Student: What surface is this nanobody meant to cover? The target is a DUF7344 domain-containing protein from Halomarina: MTHTSNAATSTARDPETLPLSVAYDLVRDSSRREVVRLLSAHPGPWTVSSLATELAATEAEADAAAVVDEDPHTRAAVRLYHCHLPRFADADVVTFDAETGTVAPGEFLPSLLPLV

The starting binder is: QVQLVESGGGLVQAGGSLRLSCAASGYTGEPIAMGWFRQAPGKEREGVAAMNLETGGTLYADSVKGRFTISRDKGKNTVYLQMDSLKPEDTATYYCAALEWTPDGDDKLHWGQGTQVTVSS

Computed backbone of the complex, before any changes:
């Protein structure tokens, strides 16, 4: 479920654009919308850690009480590494090297930006 | 309870035009995006057009670019799909879809009941 297998299966050949069904799925999460905004404004260089720093700052502003009992950077980094970045990479919205933790804009990042 | 109501479908000859509308109500929050999907018999549902309701940004499937235009009523949760230069391959049931923001951060995707568009040659 962490991969967009249904999108890949349905398009058996290289798509020219990001399918709207995939775009809707990706923008359903507020953290994923923020990642799109960050990468579009500042294409790089990014790592999981540097993205997590930006997401944790945004989450701290929205939920100040959570900061007391948890490490928001670690929480954001785990979600990025295991959930958000693999989903983006499967759709070619980002390039993500899980071994080095490096992240860069992918082919379809501009296609998603109008919906964030 | 969210309700999406499509209207404007019908039978039209190739080269003609139709305008679909979708009115949304019953949101606990405001919708983030609204758009249109379609499903032809024997095919999977595909996205046609979408609009970010906050920014006005739009996205179209390649097969409809230049022929279809998504628009909205300012200040309302209503979107339209103007369909020009219709072709028989545009024949499908057209569904409105809306993405609703939720305080839980797990935003919800809602679907309408669909409206039939049939384009005769």
């Amino acid at each position: 479920m962490t991969h967009t297998s249904n999108a890949a299966t349905s398009t058996a050949r290289d798509p020219e654009t990001l399918p709207l069904s995939v775009a809707y799925d990706l923008v359903r999460d507020s953290s994923r919308r923020e990642v799109v905004r960050l990468l579009s404004a500042h294409p790089g260089p990014w790592t999981v850690s540097s993205l997590a720093t930006e997401l944790a700052a945004t989450e701290a502003e929205a939920d100040a009480a959570a900061v007391v009992d948890e490490d928001p950077h670690t929480r954001a980094a785990v979600r990025l590494y295991h959930c958000h970045l693999p989903r983006f990479a499967d759709a070619d919205v980002v390039t993500f090297d899980a071994e080095t933790g490096t992240v860069a804009p992918g082919e379809f990042l501009p296609s998603l930006l109008p919906l964030v | 309870q969210v309700q999406l109501v499509e209207s404007g479908g019908g039978l039209v000859q190739a080269g003609g035009s139709l305008r679909l509308s979708c009115a949304a109500s019953g949101y606990t929050g405001e919708p983030i995006a609204m758009g249109w999907f379609r499903q032809a018999p024997g095919k999977e549902r595909e996205g046609v057009a979408a609009m970010n309701l906050e920014t006005g940004g739009t996205l179209y499937a390649d097969s409809v670019k230049g022929r279809f235009t998504i628009s909205r009523d300012k200040g309302k949760n209503t979107v339209y799909l103007q369909m020009d230069s219709l072709k028989p391959e545009d024949t499908a049931t057209y569904y409105c879809a809306a993405l609703e923001w939720t305080p839980d951060g797990d935003d919800k995707l809602h679907w309408g009941q669909g409206t039939q568009v049939t384009v005769s040659s």

Tutor: A mostly helical surface, with hydrophobic side chains beside several arginines. The starting design has no reliable pose on it. All structures and binding effects here are computed estimates, which experiments would have to confirm. Numbering runs sequentially along each chain, without an antibody scheme, and every substitution is made in the incumbent, the best binder so far.

Student: Would L59F+L109Y likely compromise the binder's hold?

Tutor: Yes, the prediction is weaker. These aromatic replacements in CDR2 and CDR3 yield no dependable pose, so no contact explains the drop.

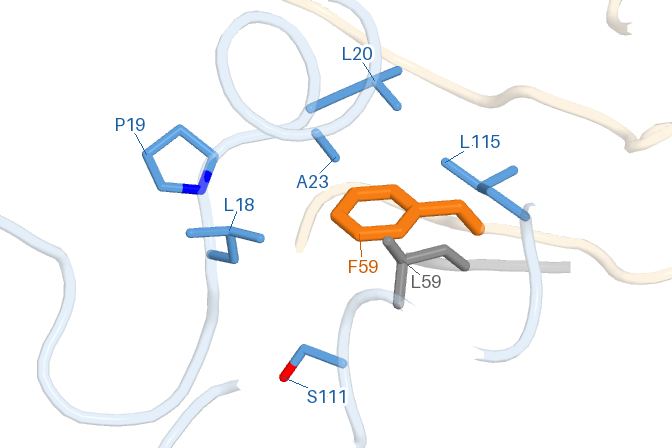
L59F near target L20 and L115, with the old side chain gray, the new one orange and target residues blue. The close-ups each come from a single predicted structure, whose polar contacts are dashed; the text counts only contacts that most of the models share.

Student: Is binding impaired by G57D+D107N?

Tutor: Yes, it is predicted to suffer. CDR2 gains a negative charge and CDR3 loses one, but the binder's placement stays uncertain.

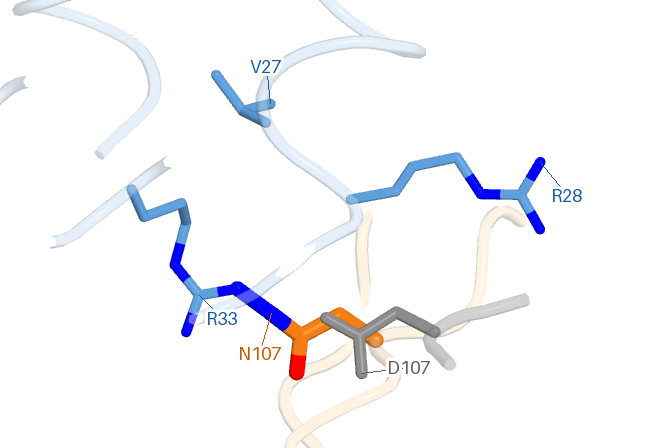
D107N with target V27, R28 and R33.

Student: Would you expect L99F+D107Q to loosen the hold?

Tutor: Yes, the modelled hold loosens. CDR3 takes on a ring and loses an acid, again without a trustworthy pose to interpret.

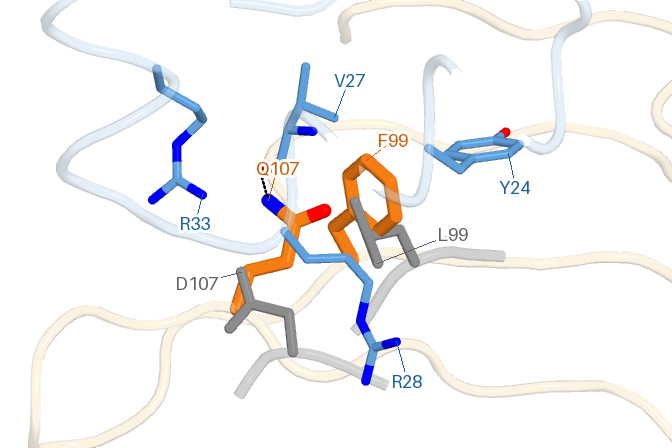
D107Q+L99F with target Y24, V27, R28 and R33.

Student: Would G35A+G57M likely compromise it?

Tutor: Yes, that is the prediction. Replacing glycines in CDR1 and CDR2 adds bulk and restricts the backbone, but no settled interface shows whether either matters.

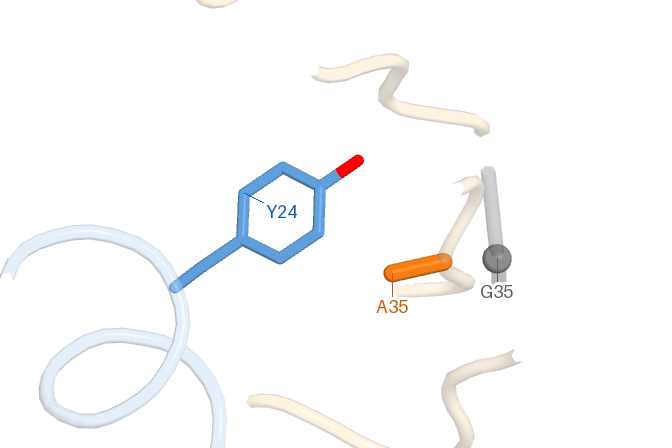
G35A with target Y24.

Student: Is binding impaired by N52D+D107L?

Tutor: Yes, computed binding falls. An acid in CDR2 and a leucine in CDR3 leave the pose unresolved, and the starting design remains the incumbent.

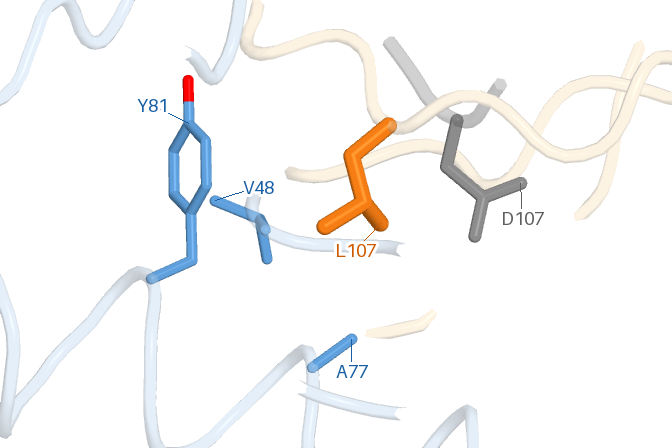
D107L with target V48, A77 and Y81, the old binder laid onto the new pose.

Student: Would you expect A33I+W101Y to loosen the hold?

Tutor: No, the predicted hold tightens greatly, and a defined pose appears. In CDR1, I33 nestles against target Y24, V27 and L115, while Y101 in CDR3 only grazes target R33. A larger, branched side chain plausibly fills a hydrophobic patch that alanine cannot, though the substitutions are not separated. This becomes the incumbent.

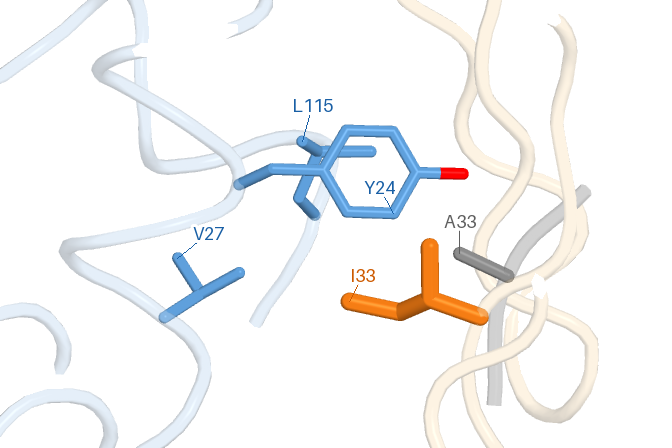
A33I with target Y24, V27 and L115.

Student: Would D104G+L109E likely compromise that hold?

Tutor: Unlikely; it is predicted to become far stronger. In CDR3, residue 109 leaves target Y24 to lie along target R28 and form a salt bridge with it. G104 brushes the target where the aspartate had no steady contact. Binder L99 now meets target Y24 and binder D106 pairs with target R32, although binder G35 and A50 lose contact with that tyrosine. The loop seems to settle better among the arginines, and both substitutions carry forward.

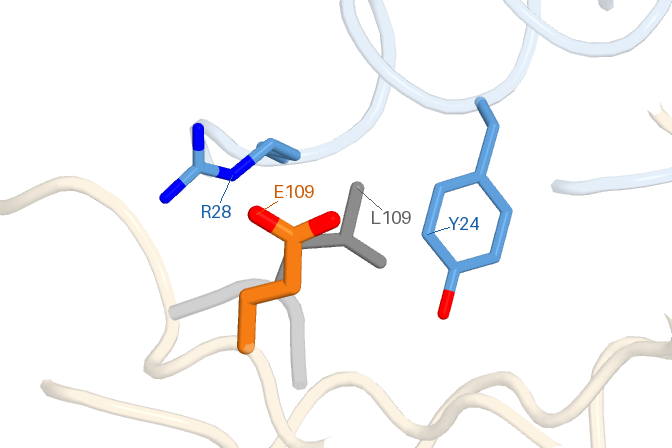
L109E with target Y24 and R28.

Student: Is binding impaired by A50R+G57Q?

Tutor: Yes, severely in the prediction, and the pose is no longer reliable. In CDR2, A50 sits against target L20 and L115, while G57 skims target P114 and L115. A long, charged arginine probably fits poorly between those leucines, though the glutamine may contribute.

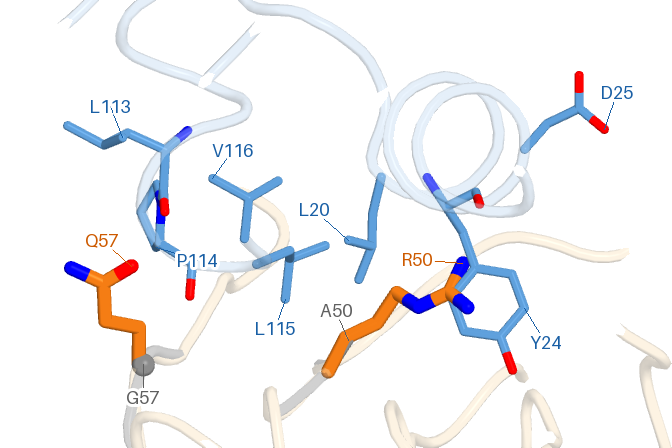
A50R+G57Q laid onto the earlier pose, with target L20, Y24, P114 and L115.

Student: Would you expect I32M+N52W to loosen the hold?

Tutor: Yes, the modelled hold is much looser. M32 in CDR1 leans more fully on target R33, and W52 in CDR2 contacts target R33, L115 and V116. However, N52's hydrogen bonds to the backbone of target L115 and V116 disappear. Extra packing may be poor compensation for those polar partners.

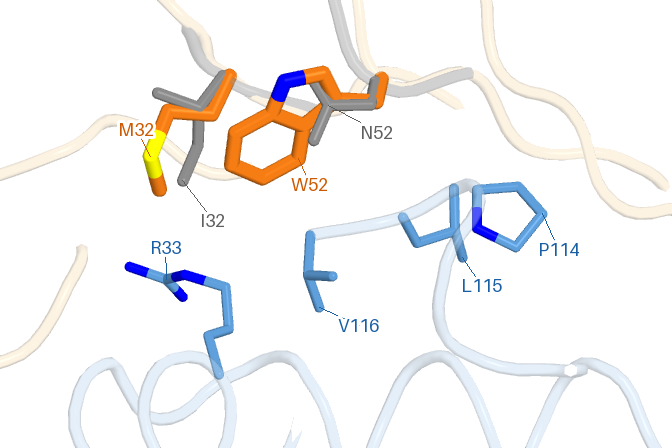
N52W+I32M with target R33, L115 and V116.

Student: Would N52V+E109D likely compromise it?

Tutor: Yes, computed binding weakens. V52 still touches target L115, but its side chain cannot hydrogen-bond. D109 keeps the salt bridge to target R28 and adds a hydrogen bond to target Y24. Meanwhile binder I33, A50 and L99 each lose a hydrophobic contact, suggesting a poorer overall fit.

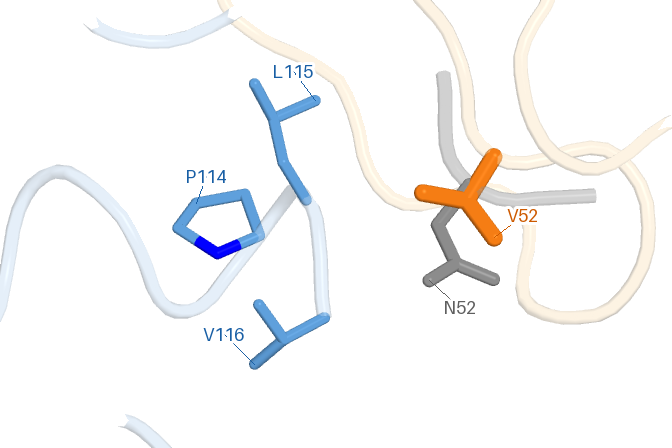
N52V with target P114, L115 and V116.

Student: Is binding impaired by I33L+G57M?

Tutor: Yes, the predicted loss is large. L33 reaches target Y24 and L115 but gives up target V27, and M57 rests on target P114. Binder A50 parts from target L115, and binder D106 from target R32. Leucine branches farther from the backbone than isoleucine, so shape may matter even at equal size.

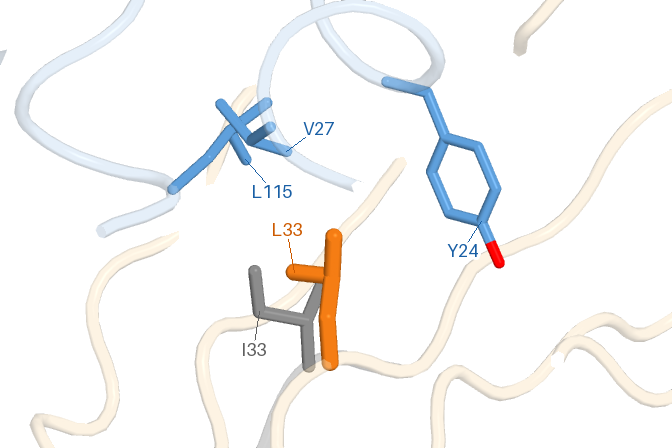
I33L with target Y24, V27 and L115.

Student: Would you expect G105S+E109D to loosen the hold?

Tutor: No, the predicted hold is about the same, so the incumbent stays. The shorter D109 still pairs with target R28. S105 loses the glycine's faint contacts, and binder D106 loses its bridge to target R32. Since E109D is tolerated here, N52V looks the likelier cause of the earlier decline.

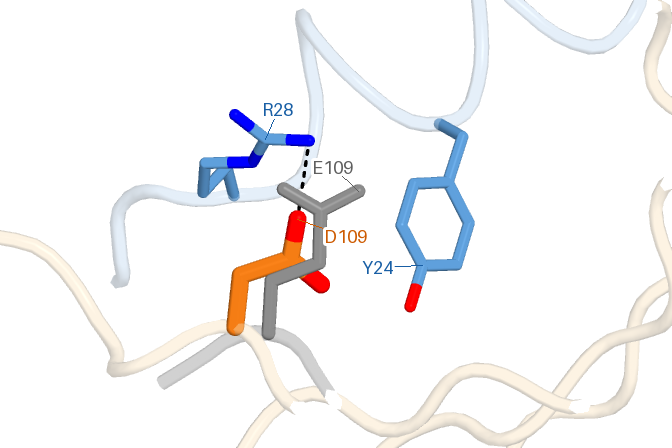
E109D with target Y24 and R28.

Student: Would P31L+N52R likely compromise it?

Tutor: Unlikely; the hold is predicted to tighten. R52 lies against target L115 and V116 and keeps a hydrogen bond to the latter's backbone, despite the like charge of target R37 nearby. Arginine offers both a long stem for packing and a polar tip. Residue 31 in CDR1 has no steady contact either way, but removing proline could affect the loop. The pair enters the incumbent.

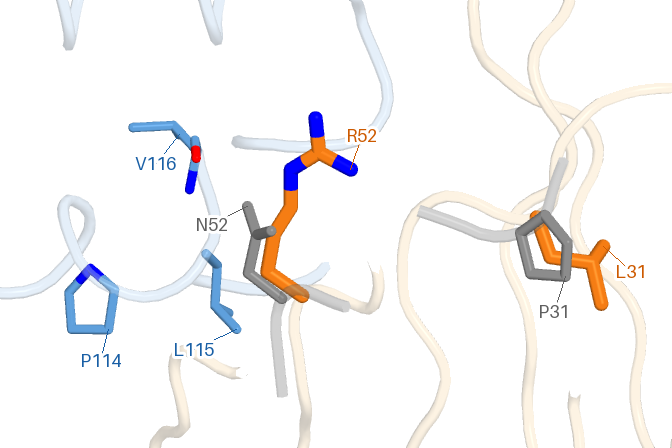
N52R+P31L with target P114, L115 and V116.

Student: Is binding impaired by G104R+E109K?

Tutor: No, it is roughly preserved in the prediction, and the incumbent stands. K109 still lies along target R28, now facing a like charge, but finds a salt bridge with target D25. R104 approaches target R75, also a like charge. The new pairing may offset the repulsion, so position 109 apparently need not be acidic.

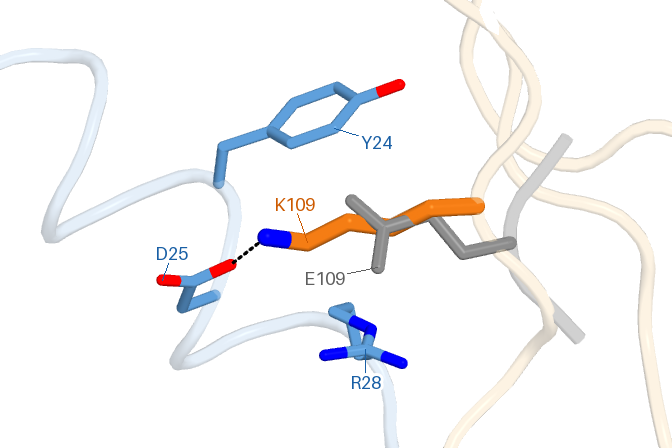
E109K with target Y24, D25 and R28.

Student: Would you expect L99R+G105Q to loosen the hold?

Tutor: Yes, the modelled hold loosens. R99 keeps leucine's contacts with target Y24 and R28 and bonds to the tyrosine's backbone, but brings positive charge beside that arginine. Q105 makes no steady contact. Binder A98 loses its backbone hydrogen bond to target Y24, and binder I33 loses target V27. Repulsion may be disturbing the packing.

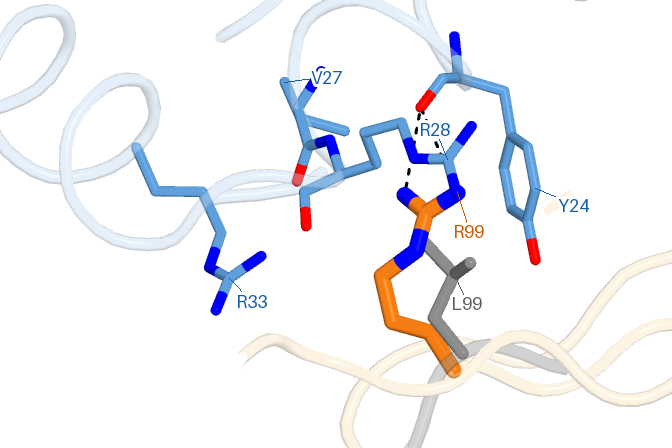
L99R with target Y24, V27, R28 and R33.

Student: Would A50S+L59P likely compromise it?

Tutor: Yes, predicted binding drops sharply. Both CDR2 positions face target L20 and L115. P59 keeps those contacts, but S50 hardly reaches them, and binder I33 and R52 lose packing on target V27 and V116, respectively. A hydroxyl may suit this oily patch poorly, and proline may distort the strand.

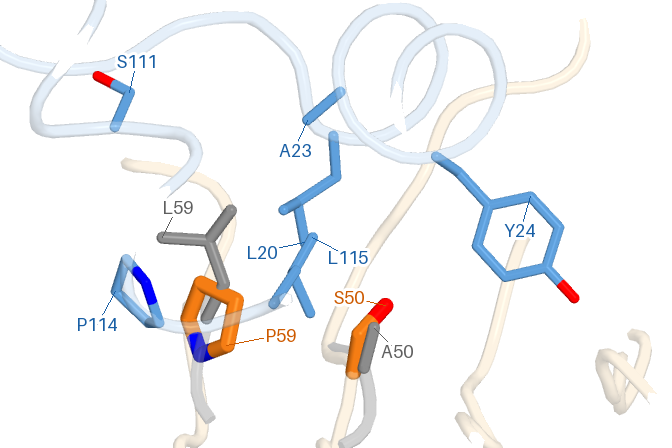
L59P+A50S with target L20, Y24 and L115.

Student: Is binding impaired by G57M+D106A?

Tutor: No, computed binding is about level, and neither substitution is kept. M57 settles on target P114. A106 gives up the salt bridge to target R32 but also escapes the like charge of target D29, effects that may cancel. Binder R52 lets go of target V116. With G57M tolerated here, I33L becomes the main suspect in their earlier pairing.

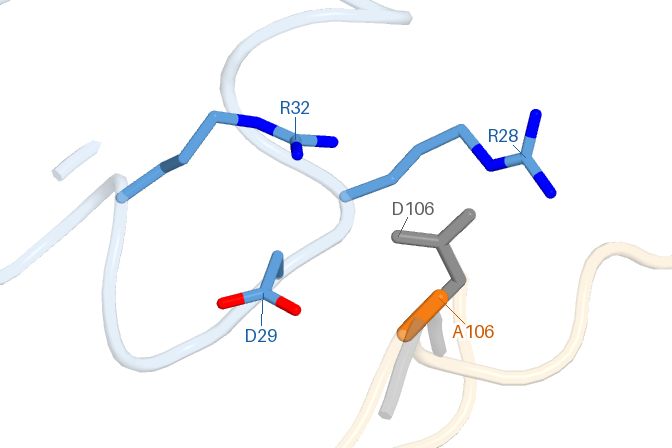
D106A with target R28, D29 and R32.

Student: Would you expect Y101F+E109L to loosen the hold?

Tutor: Yes, it is predicted to loosen. L109 returns to target Y24, abandoning target R28. Binder G35 and A50 regain that tyrosine while binder A98 and L99 lose it, largely reversing the earlier rearrangement. F101 lacks the hydroxyl and only grazes target R33. Position 109 is the likelier cause, though it is not isolated.

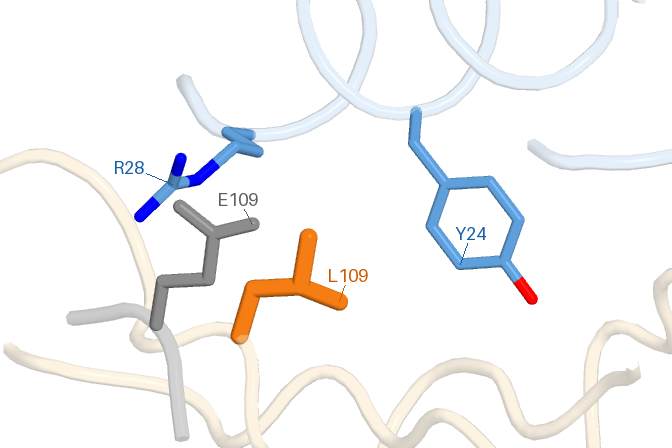
E109L with target Y24 and R28.

Student: Would L53A+D106E likely compromise the hold?

Tutor: Unlikely; the predicted hold hardly changes, so the incumbent remains. Residue 53 in CDR2 has no steady contact in either form. The longer E106 bridges to target R28, R32 and R87, while binder R52 loses target V116 and nears target R33. Additional salt bridges need not bring a net gain, perhaps because exposed charges are already well solvated.

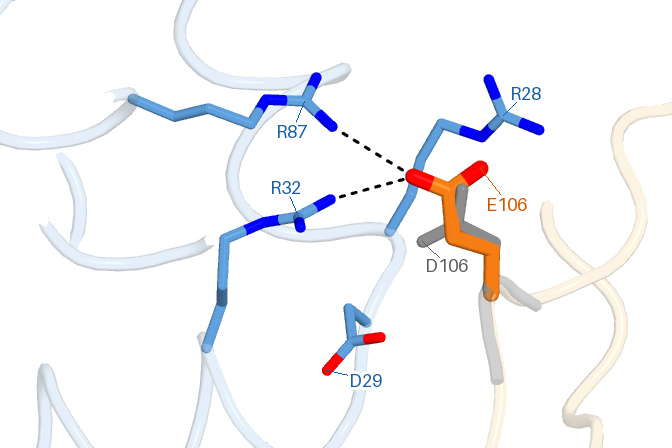
D106E with target R28, D29, R32 and R87.

Student: Which design is best overall?

Tutor: The one carrying P31L+A33I+N52R+W101Y+D104G+L109E, with a confident modelled interface and far better predicted binding than the start: QVQLVESGGGLVQAGGSLRLSCAASGYTGELIIMGWFRQAPGKEREGVAAMRLETGGTLYADSVKGRFTISRDKGKNTVYLQMDSLKPEDTATYYCAALEYTPGGDDKEHWGQGTQVTVSS

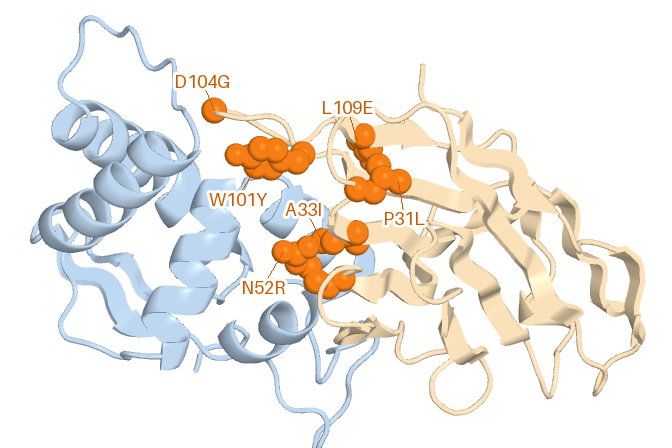
The final complex, with the target pale blue, the binder pale orange and side chains that differ from the start as orange spheres.

Student: What does this target want from a binder?

Tutor: The predictions favor close hydrophobic packing over target L20, Y24, V27 and L115, supplied by binder I33, a small A50, L59 and L99. From the framework, binder F37 adds packing on target S21 and Y24, and binder D62 hydrogen-bonds to target T17. Position 52 does best with a side chain able both to pack and to hydrogen-bond near target L115 and V116.

Target R28 anchors CDR3. Binder D107 hydrogen-bonds to it through its backbone and forms a salt bridge with target R33, while position 109 suits a charged side chain lying along target R28. Binder position 106 is more forgiving.

Because substitutions come in pairs, individual blame is tentative, but the predictions discourage bulk or polarity at binder position 50, proline at 59, valine or tryptophan at 52, arginine at 99, and leucine at 33 or 109.